The site on this target, the photosystem I assembly protein BtpA from Thermoproteota, posed a mixed chemical problem. Acidic side chains lay beside small hydrophobic patches and glycine-containing loops, so a nanobody had to cover nonpolar surface while accommodating charges and exposed backbone. All structures and outcomes here came from computation, not from experiment.

Target sequence: MRELLAIEGKPVIGVVHLPPLPGSPRFSGNLEDVIERAVSDAKALEEGGVDAVIVENYGDAPFAVRVREPETIAAMTVVVREVVRSVSIPVGVSLLRNSGPEAVAVAYASGAAFIRVNALCEARVAPEGILEPVAREVELKRRLLGWKGLVLADIDVKHSLPLGEGYNPRLAAREVLHRCKPDALVVTGARTGEAPEPGYVAVIREAVPHAKLLLGSGVTPDNIRLYWRLVDGFIVGSYFKKDGVTTNPVDPQRVERLMRIVERLRQG

Starting nanobody: EVQLVESGGGLVQTGDSLRLSCAASGSIFDNKLFAWFRQAPGKQRELVARVNSVGKTVYADFAKVRFTISRDTAKQTVYLQMSSLRPEDTAVYYCAVFIGPNIYWGQGTQVTVSS

Here is the predicted structure of the unmutated complex.
Amino acid sequence: MRELLAIEGKPVIGVVHLPPLPGSPRFSGNLEDVIERAVSDAKALEEGGVDAVIVENYGDAPFAVRVREPETIAAMTVVVREVVRSVSIPVGVSLLRNSGPEAVAVAYASGAAFIRVNALCEARVAPEGILEPVAREVELKRRLLGWKGLVLADIDVKHSLPLGEGYNPRLAAREVLHRCKPDALVVTGARTGEAPEPGYVAVIREAVPHAKLLLGSGVTPDNIRLYWRLVDGFIVGSYFKKDGVTTNPVDPQRVERLMRIVERLRQG
Amino acid sequence: EVQLVESGGGLVQTGDSLRLSCAASGSIFDNKLFAWFRQAPGKQRELVARVNSVGKTVYADFAKVRFTISRDTAKQTVYLQMSSLRPEDTAVYYCAVFIGPNIYWGQGTQVTVSS
């Protein structure tokens, strides 16, 4: 099971950023267009050589802390299922803002191989409200359904502040791994499209030298070398989009450009 | 149903070449990620190489110079061409296909490389 994302050569996970889903504030009324866009983006990512894709309800902003709408969960499941059927590489689910238990259900029903959870094992203050840790609920749902996919957990996640003062990234990384046992940690900068400082990533790497660590925002051809020896893989969203704009379709030329650099770095 | 049948293993000498085949039966060969893994006695199973449906490949460090993975959609077969074989390549070689969170394995084919 770990082999899905423990790919030799540091996996690159491409993000499929969905237009608004049914039940979200900005839904335009056409689920088939959402499906078509998701499949087209996933195929472009695979063609460019990414190792996995993750499907994310990015267009549902402003987000609920937890998605409760049956129509959103149902629609997300259909979209992820069509992506799973359309590409050969592993497909993951990111259900914003912190819908980890719901993402397990979606992943199970659609055939997805992993999920990403923004606040699995931490409490955060965010524009959506207080993100409460969902690790217990996620584990109960995994056991209920027999879902054996991977859980990727953000720490100090973008677009949020710690609940309280004195956030210690070393302690946070160790506690999340020890208490909640995700398959990997994800480190982000402050916002979508921004990379964390390399020194910040290095502190986390030193604290958890044997853990799987993924860089979860802001990766570009110009900066990926700075992180290559610090992390075990990359989640790449905004760079792969036309003009680097997160809401645009995937640009195959940008995928190829980054993946050529990745191939050279994998060679040594 | 998906079944994977490996063939082409055997006893060879150091320096020899060998081609392993993995025939995929069932209705869903197309659009799947395939891989070769190996397991030496007393060791954990490890990735050798994988190939996605558009032909992109990834190799383990020990394999990237000496081994080549390929797929033939018409024959529904995945190959592992191994060259310059060494005694440390002795292992059972497994074909695998990835479907959702699951990995489906063949029964394996033994490769033994003598000194």

Numbering runs sequentially along each chain and follows no antibody scheme. In the starting model, the nanobody's CDR1 lay against target Ser88 and Pro90, CDR2 reached Glu46, Gly49 and Asp51, and CDR3 met Glu3 and Leu4. Each variant was compared with its parent, the best design up to that point. All replacements were in the nanobody.

## Positions 32 and 100

Lys32 to Thr in CDR1, with Gly100 to Trp in CDR3, was predicted to impair binding severely. Lys32 had grazed target Ser88, and Gly100 had lain near Leu4, Gly111 and Ala113. The variant had no reliable pose. The indole may have lacked room, but the two replacements could not be separated.

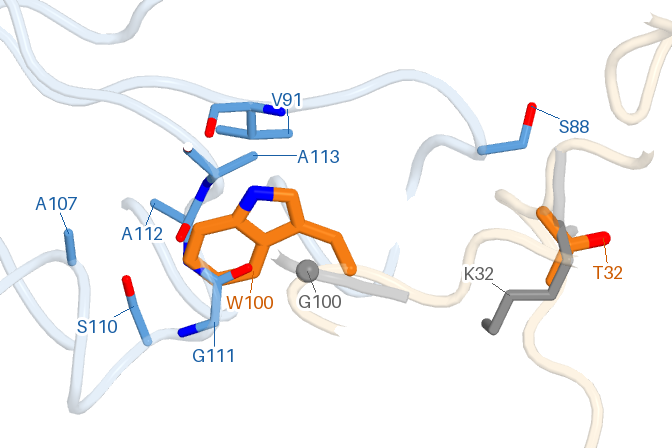
Gly100 to Trp and Lys32 to Thr overlaid on the parent's pose near Ser88 and Gly111, with old side chains gray, new ones orange and target residues blue. Only one of the repeated predictions is pictured each time, with dashes for its possible hydrogen bonds; the text follows the consensus of the predictions, so the two can differ.

## Position 54

Val54 to Asp in CDR2 was predicted to be highly damaging. Valine had rested against target Glu46, and the variant could not be placed with confidence. Exchanging a nonpolar contact for a carboxylate beside a glutamate was plausibly costly.

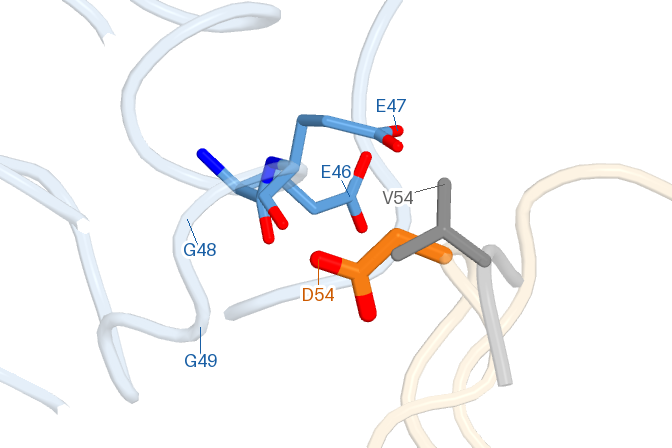
Val54 to Asp overlaid on the parent's pose, with target Glu46 and Glu47.

## Position 53

With Ser53 to Pro in CDR2, the nanobody was predicted to bind far more weakly. Serine had hydrogen-bonded to target Glu46 and Ser88, and its backbone also bonded to Ser88. No dependable pose emerged. Proline lacks an amide hydrogen and restricts the backbone, which may have disrupted that main-chain bond.

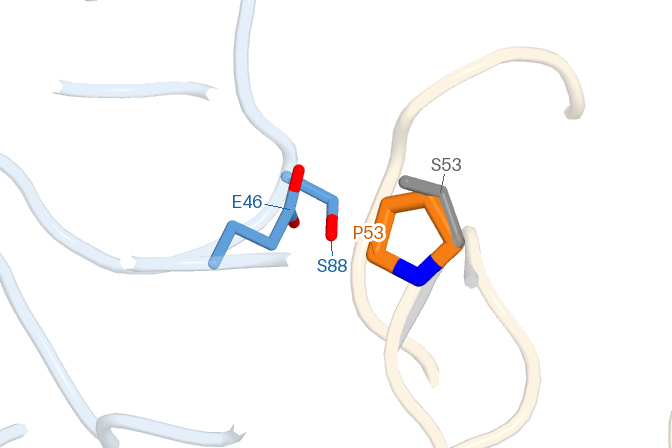
Ser53 to Pro overlaid on the parent's pose, with target Glu46 and Ser88.

## Position 52

Asn52 to Gly in CDR2 was predicted to diminish binding. Asparagine had only brushed target Glu46, Ser88 and Ile89, yet without it the pose became uncertain. It may have helped hold the loop's shape.

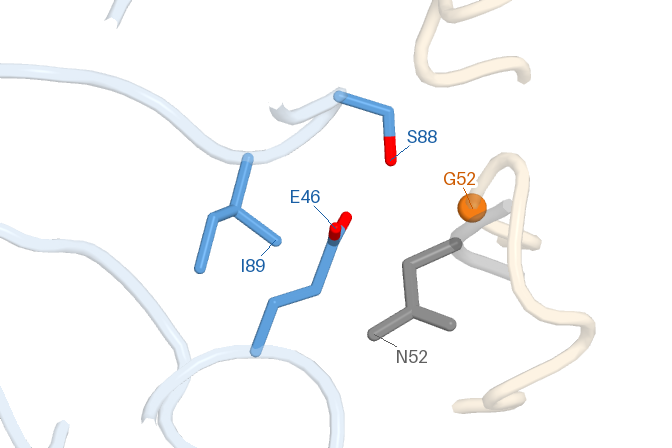
Asn52 to Gly, with target Glu46, Ser88 and Ile89.

## Positions 54 and 56

Combining Val54 to Tyr and Lys56 to Leu in CDR2 was predicted to impair binding greatly. The parent's residues had lain against target Glu46 and Gly49, respectively, whereas the variant had no trustworthy placement. Either added bulk at 54 or lost polarity at 56 could have been responsible.

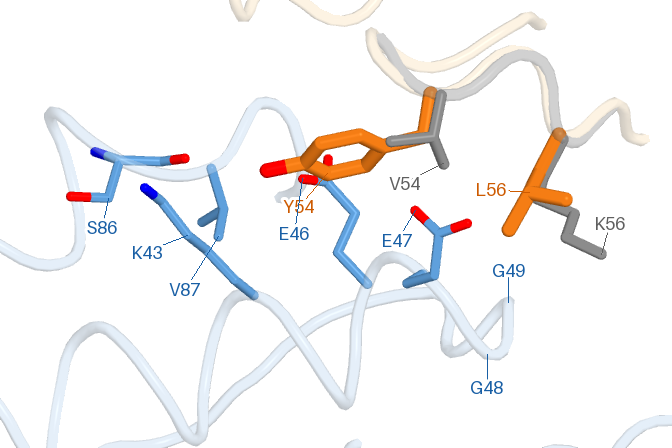
Val54 to Tyr and Lys56 to Leu overlaid on the parent's pose, with target Glu46, Glu47 and Gly49.

## Positions 56 and 58

Lys56 to His and Val58 to Leu, both in CDR2, were together predicted to improve binding. Histidine kept the contact with target Gly49 and added a hydrogen bond to the Glu47 backbone. The longer leucine settled against Gly9 and Arg266, where valine had made only glancing contacts. Nanobody Arg50 gained a bond to the Asp51 backbone but left Ile7, and Ser53 lost its bond to Glu46. Either replacement may have contributed, and both were carried forward.

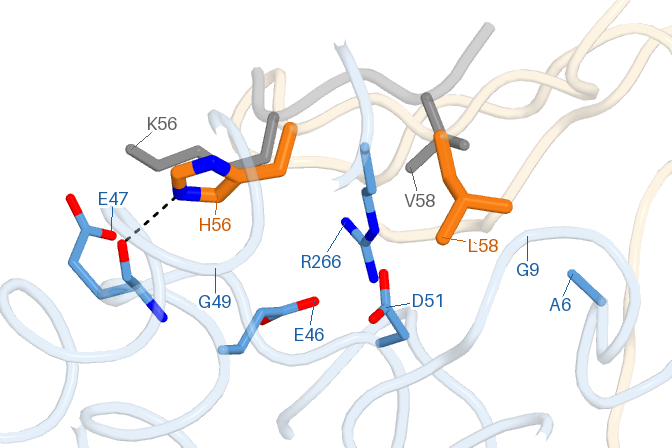
Lys56 to His and Val58 to Leu, with target Gly9, Glu47, Gly49 and Arg266.

## Positions 56 and 58 again

The variant carrying His56 to Arg and Leu58 to Ser was predicted to bind much more weakly. No credible pose remained to replace histidine's bond to the target Glu47 backbone or leucine's fit against Gly9 and Arg266. Arginine may have been too long, or serine too small and polar.

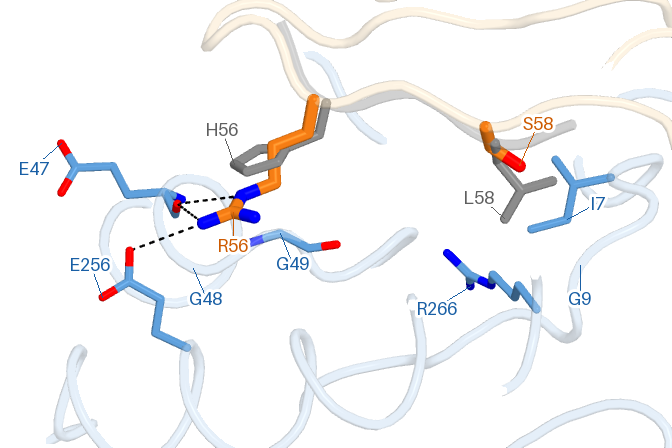
His56 to Arg and Leu58 to Ser overlaid on the parent's pose, with target Gly9, Glu47 and Arg266.

## Position 54 again

Val54 to Lys was predicted to diminish binding sharply. Lysine nevertheless kept the contact with target Glu46 and formed a salt bridge with Glu47, while nanobody Pro101 gained contact with Gly111. These contacts did not explain the loss. Since both charges had fared badly here, the position probably preferred a compact, uncharged side chain.

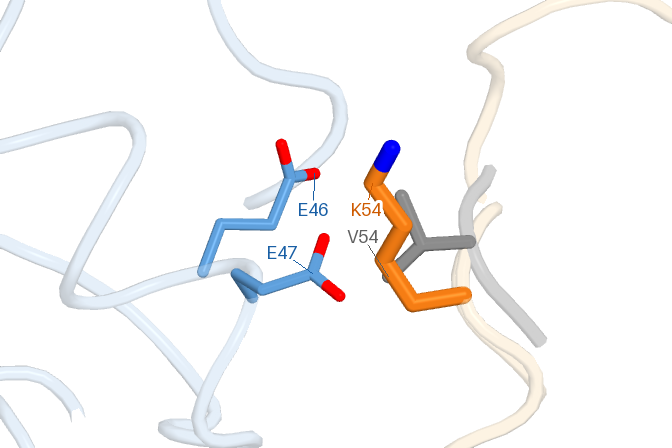
Val54 to Lys, with target Glu46 and Glu47.

## Position 56

Replacing His56 with Ile was predicted to be very damaging. Isoleucine lay against target Glu47 and Gly49 but could not make histidine's hydrogen bond to the Glu47 backbone. Nanobody Asn52 also lost contact with Ile89, and Val54 with Glu46. Histidine's polar ring therefore seemed to help seat the whole loop.

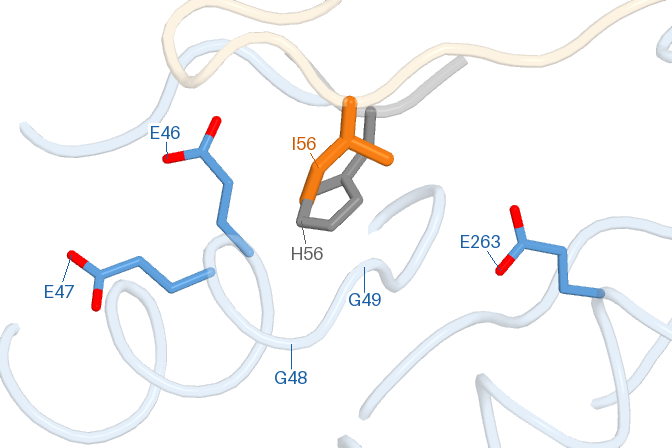
His56 to Ile, with target Glu46, Glu47 and Gly49.

## Positions 32 and 53

Lys32 to Arg with Ser53 to Ala was predicted to boost binding. Arginine, like lysine, only skimmed target Ser88. Alanine gave up the side-chain hydrogen bond to Ser88 but kept the backbone one, suggesting that the hydroxyl was dispensable. Nanobody Leu33 moved from Pro90 to Ser88 and Ile89, and Phe98 reached Pro90, while Asn31 lost its bond to the Arg85 backbone and Ile103 left Glu3. This repacking may explain the gain, though neither replacement could be credited alone. The pair entered the parent.

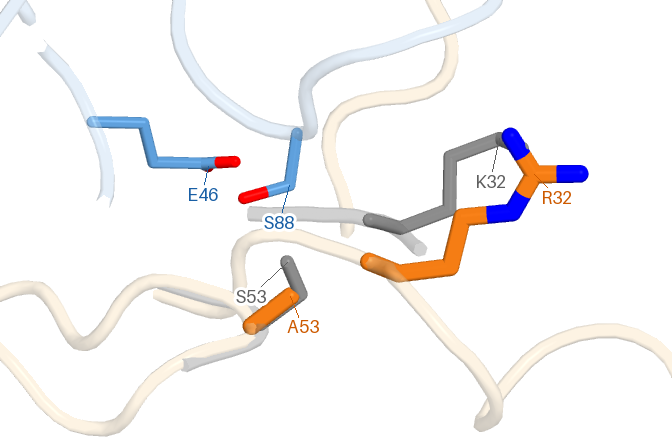
Ser53 to Ala and Lys32 to Arg, with target Glu46 and Ser88.

## Position 103

Ile103 to Leu in CDR3 was predicted to be advantageous and was kept. Isoleucine had touched target Met1 and Leu4, whereas leucine touched only Leu4. The contacts offered no clear reason, although moving the branch away from the backbone may have eased the fit.

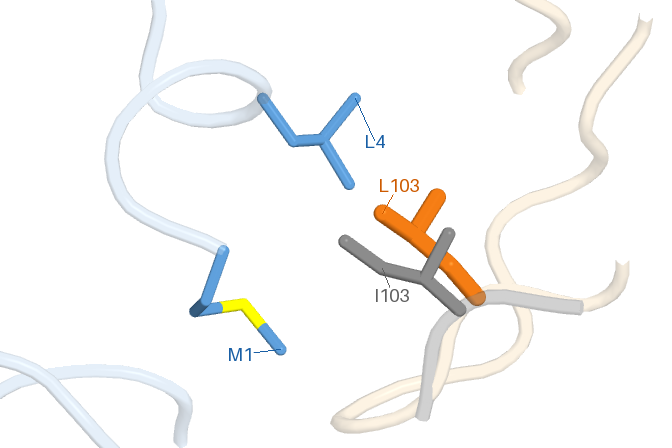
Ile103 to Leu, with target Met1 and Leu4.

## Position 57

Thr57 to Ala in CDR2 was predicted to be tolerated, leaving binding essentially unchanged. Both residues sat at the fringe of target Glu263 and Arg266, so the hydroxyl apparently contributed little. The parent retained threonine.

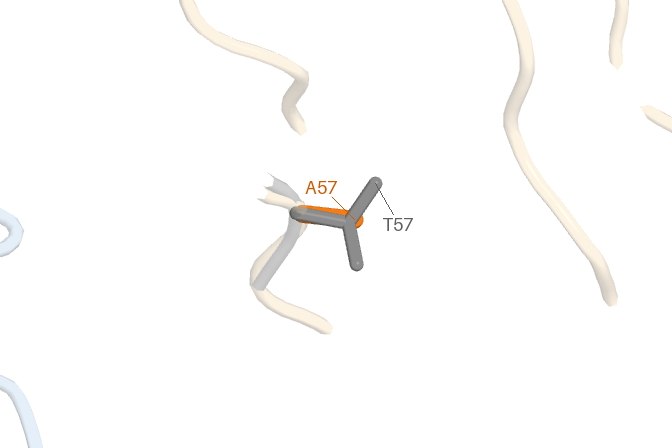
Thr57 to Ala, with no target residue close enough to be drawn.

## Position 33

Leu33 to Asn in CDR1 was predicted to impair binding drastically. Leucine had covered target Ser88 and Ile89, and the variant found no convincing pose. A polar amide was probably a poor substitute against this largely nonpolar patch.

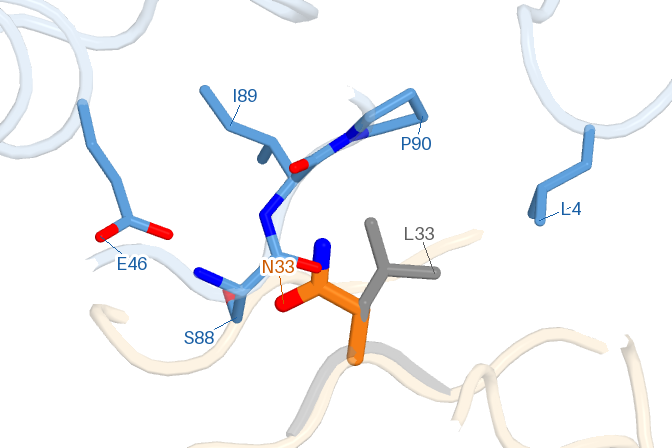
Leu33 to Asn overlaid on the parent's pose, with target Ser88, Ile89 and Pro90.

## Positions 50 and 56

With Arg50 to Asn and His56 to Tyr in CDR2, the nanobody was predicted to bind far more weakly. Arginine had lain against target Asp51 and bonded to the backbones of Leu4 and Asp51, while histidine had bonded to that of Glu47. The variant's pose was unresolved. Asparagine likely lacked the reach and tyrosine may have been too large, but neither was tested alone.

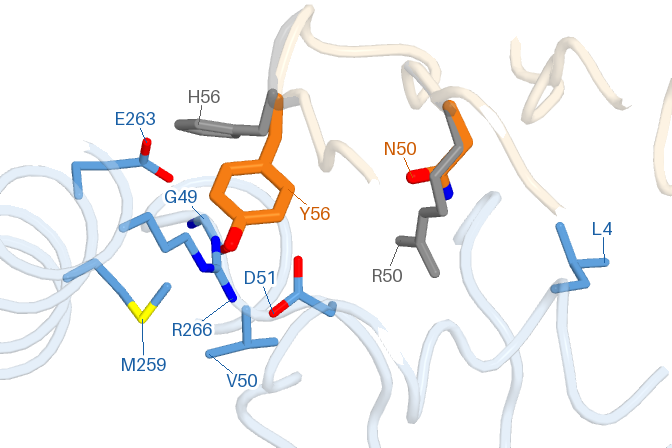
Arg50 to Asn and His56 to Tyr overlaid on the parent's pose, with target Leu4, Gly49 and Asp51.

## Positions 52 and 59

Asn52 to Asp with Tyr59 to Phe, both in CDR2, was predicted to diminish binding markedly. Aspartate kept the contact with target Ile89 but brought a negative charge close to Glu46. Phenylalanine, like tyrosine, stayed at the margin near Gly9, and nanobody Leu58 shifted from Asp51 to Ile7. Repulsion seemed the likelier cause, though it was not isolated.

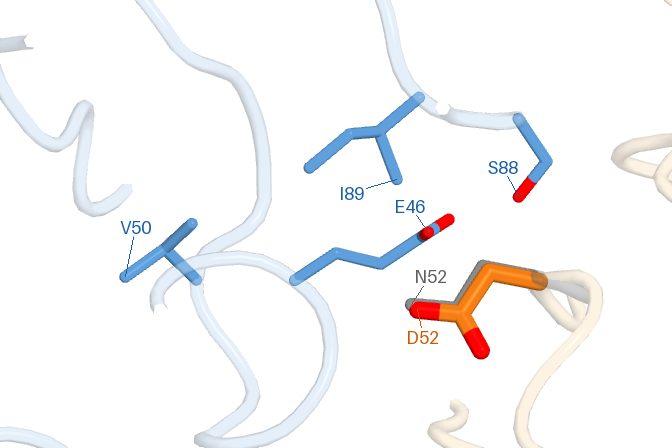
Asn52 to Asp, with target Glu46, Ser88 and Ile89.

## Positions 59 and 100

Tyr59 to Trp together with Gly100 to Glu was predicted to be severely damaging. Position 59, previously just brushing target Gly9, gained a backbone-to-backbone hydrogen bond with it. Where glycine had grazed Gly111, glutamate pressed against Val84, Pro90 and Val91 and bonded to the Val91 and Ala113 backbones. Burying a carboxylate among nonpolar residues may have outweighed these gains, although tryptophan could also have contributed.

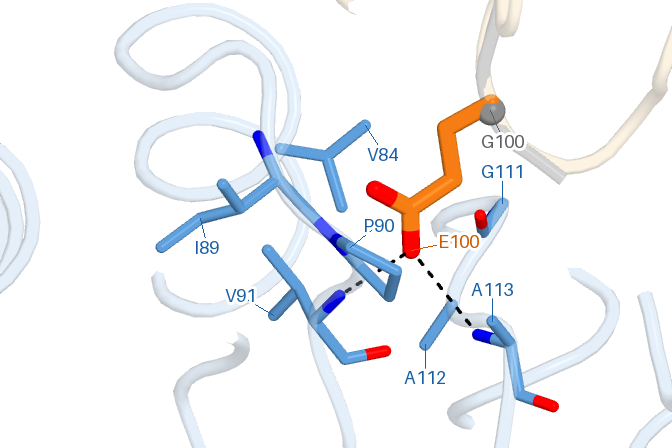
Gly100 to Glu, with target Val84, Pro90, Val91 and Ala113.

## Position 33 again

Leu33 to Val was predicted to impair binding heavily. Valine still touched target Ser88 and Ile89, but the pose shifted. Nanobody Arg50 exchanged its packing and backbone bond at Asp51 for a salt bridge and approached the like-charged Arg266. Nanobody Asn52 left Ile89, while its Leu47 met Ile7. Together with the asparagine result, this suggested that position 33 needed leucine's length as well as its hydrophobicity.

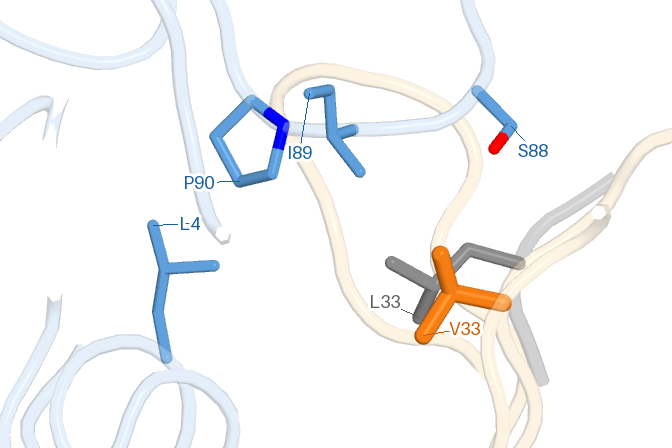
Leu33 to Val, with target Leu4, Ser88, Ile89 and Pro90.

## The resulting design

The best design carried Lys32 to Arg, Ser53 to Ala, Lys56 to His, Val58 to Leu and Ile103 to Leu. It was predicted to bind far more tightly than the starting nanobody, with a confidently modelled interface.

Final nanobody: EVQLVESGGGLVQTGDSLRLSCAASGSIFDNRLFAWFRQAPGKQRELVARVNAVGHTLYADFAKVRFTISRDTAKQTVYLQMSSLRPEDTAVYYCAVFIGPNLYWGQGTQVTVSS

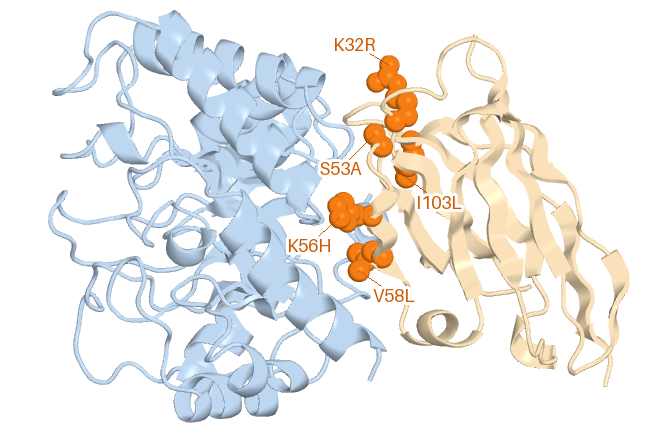
The whole final complex, with the target pale blue, the nanobody pale orange and side chains that differ from the start as orange spheres.

The predictions favored closely fitted nonpolar side chains: nanobody Leu33 on target Ser88 and Ile89, Val54 on Glu46, Leu58 against Ala6, Gly9, Asp51 and Arg266, Phe98 on Leu4 and Pro90, and Leu103 on Leu4. They also favored hydrogen bonds to the target's backbone, from Arg50 to Leu4 and Asp51 and from His56 to Glu47. Position 53 suited a small residue whose own backbone could bond to Ser88, and position 52 a neutral amide beside Ile89. Framework residues Phe37, Leu47 and Lys64 extended the interface to target Glu3, Ala6 and Arg266, while position 57 accepted alanine.

The predictions disfavored either charge at 54, glycine at 52, proline at 53, isoleucine at 56 and shorter side chains at 33. Less certainly, because these came in pairs, they argued against aspartate at 52, shortening Arg50 or Leu58, and enlarging Gly100. Despite the site's acidity, neither an added salt bridge nor extra contacts guaranteed tighter predicted binding.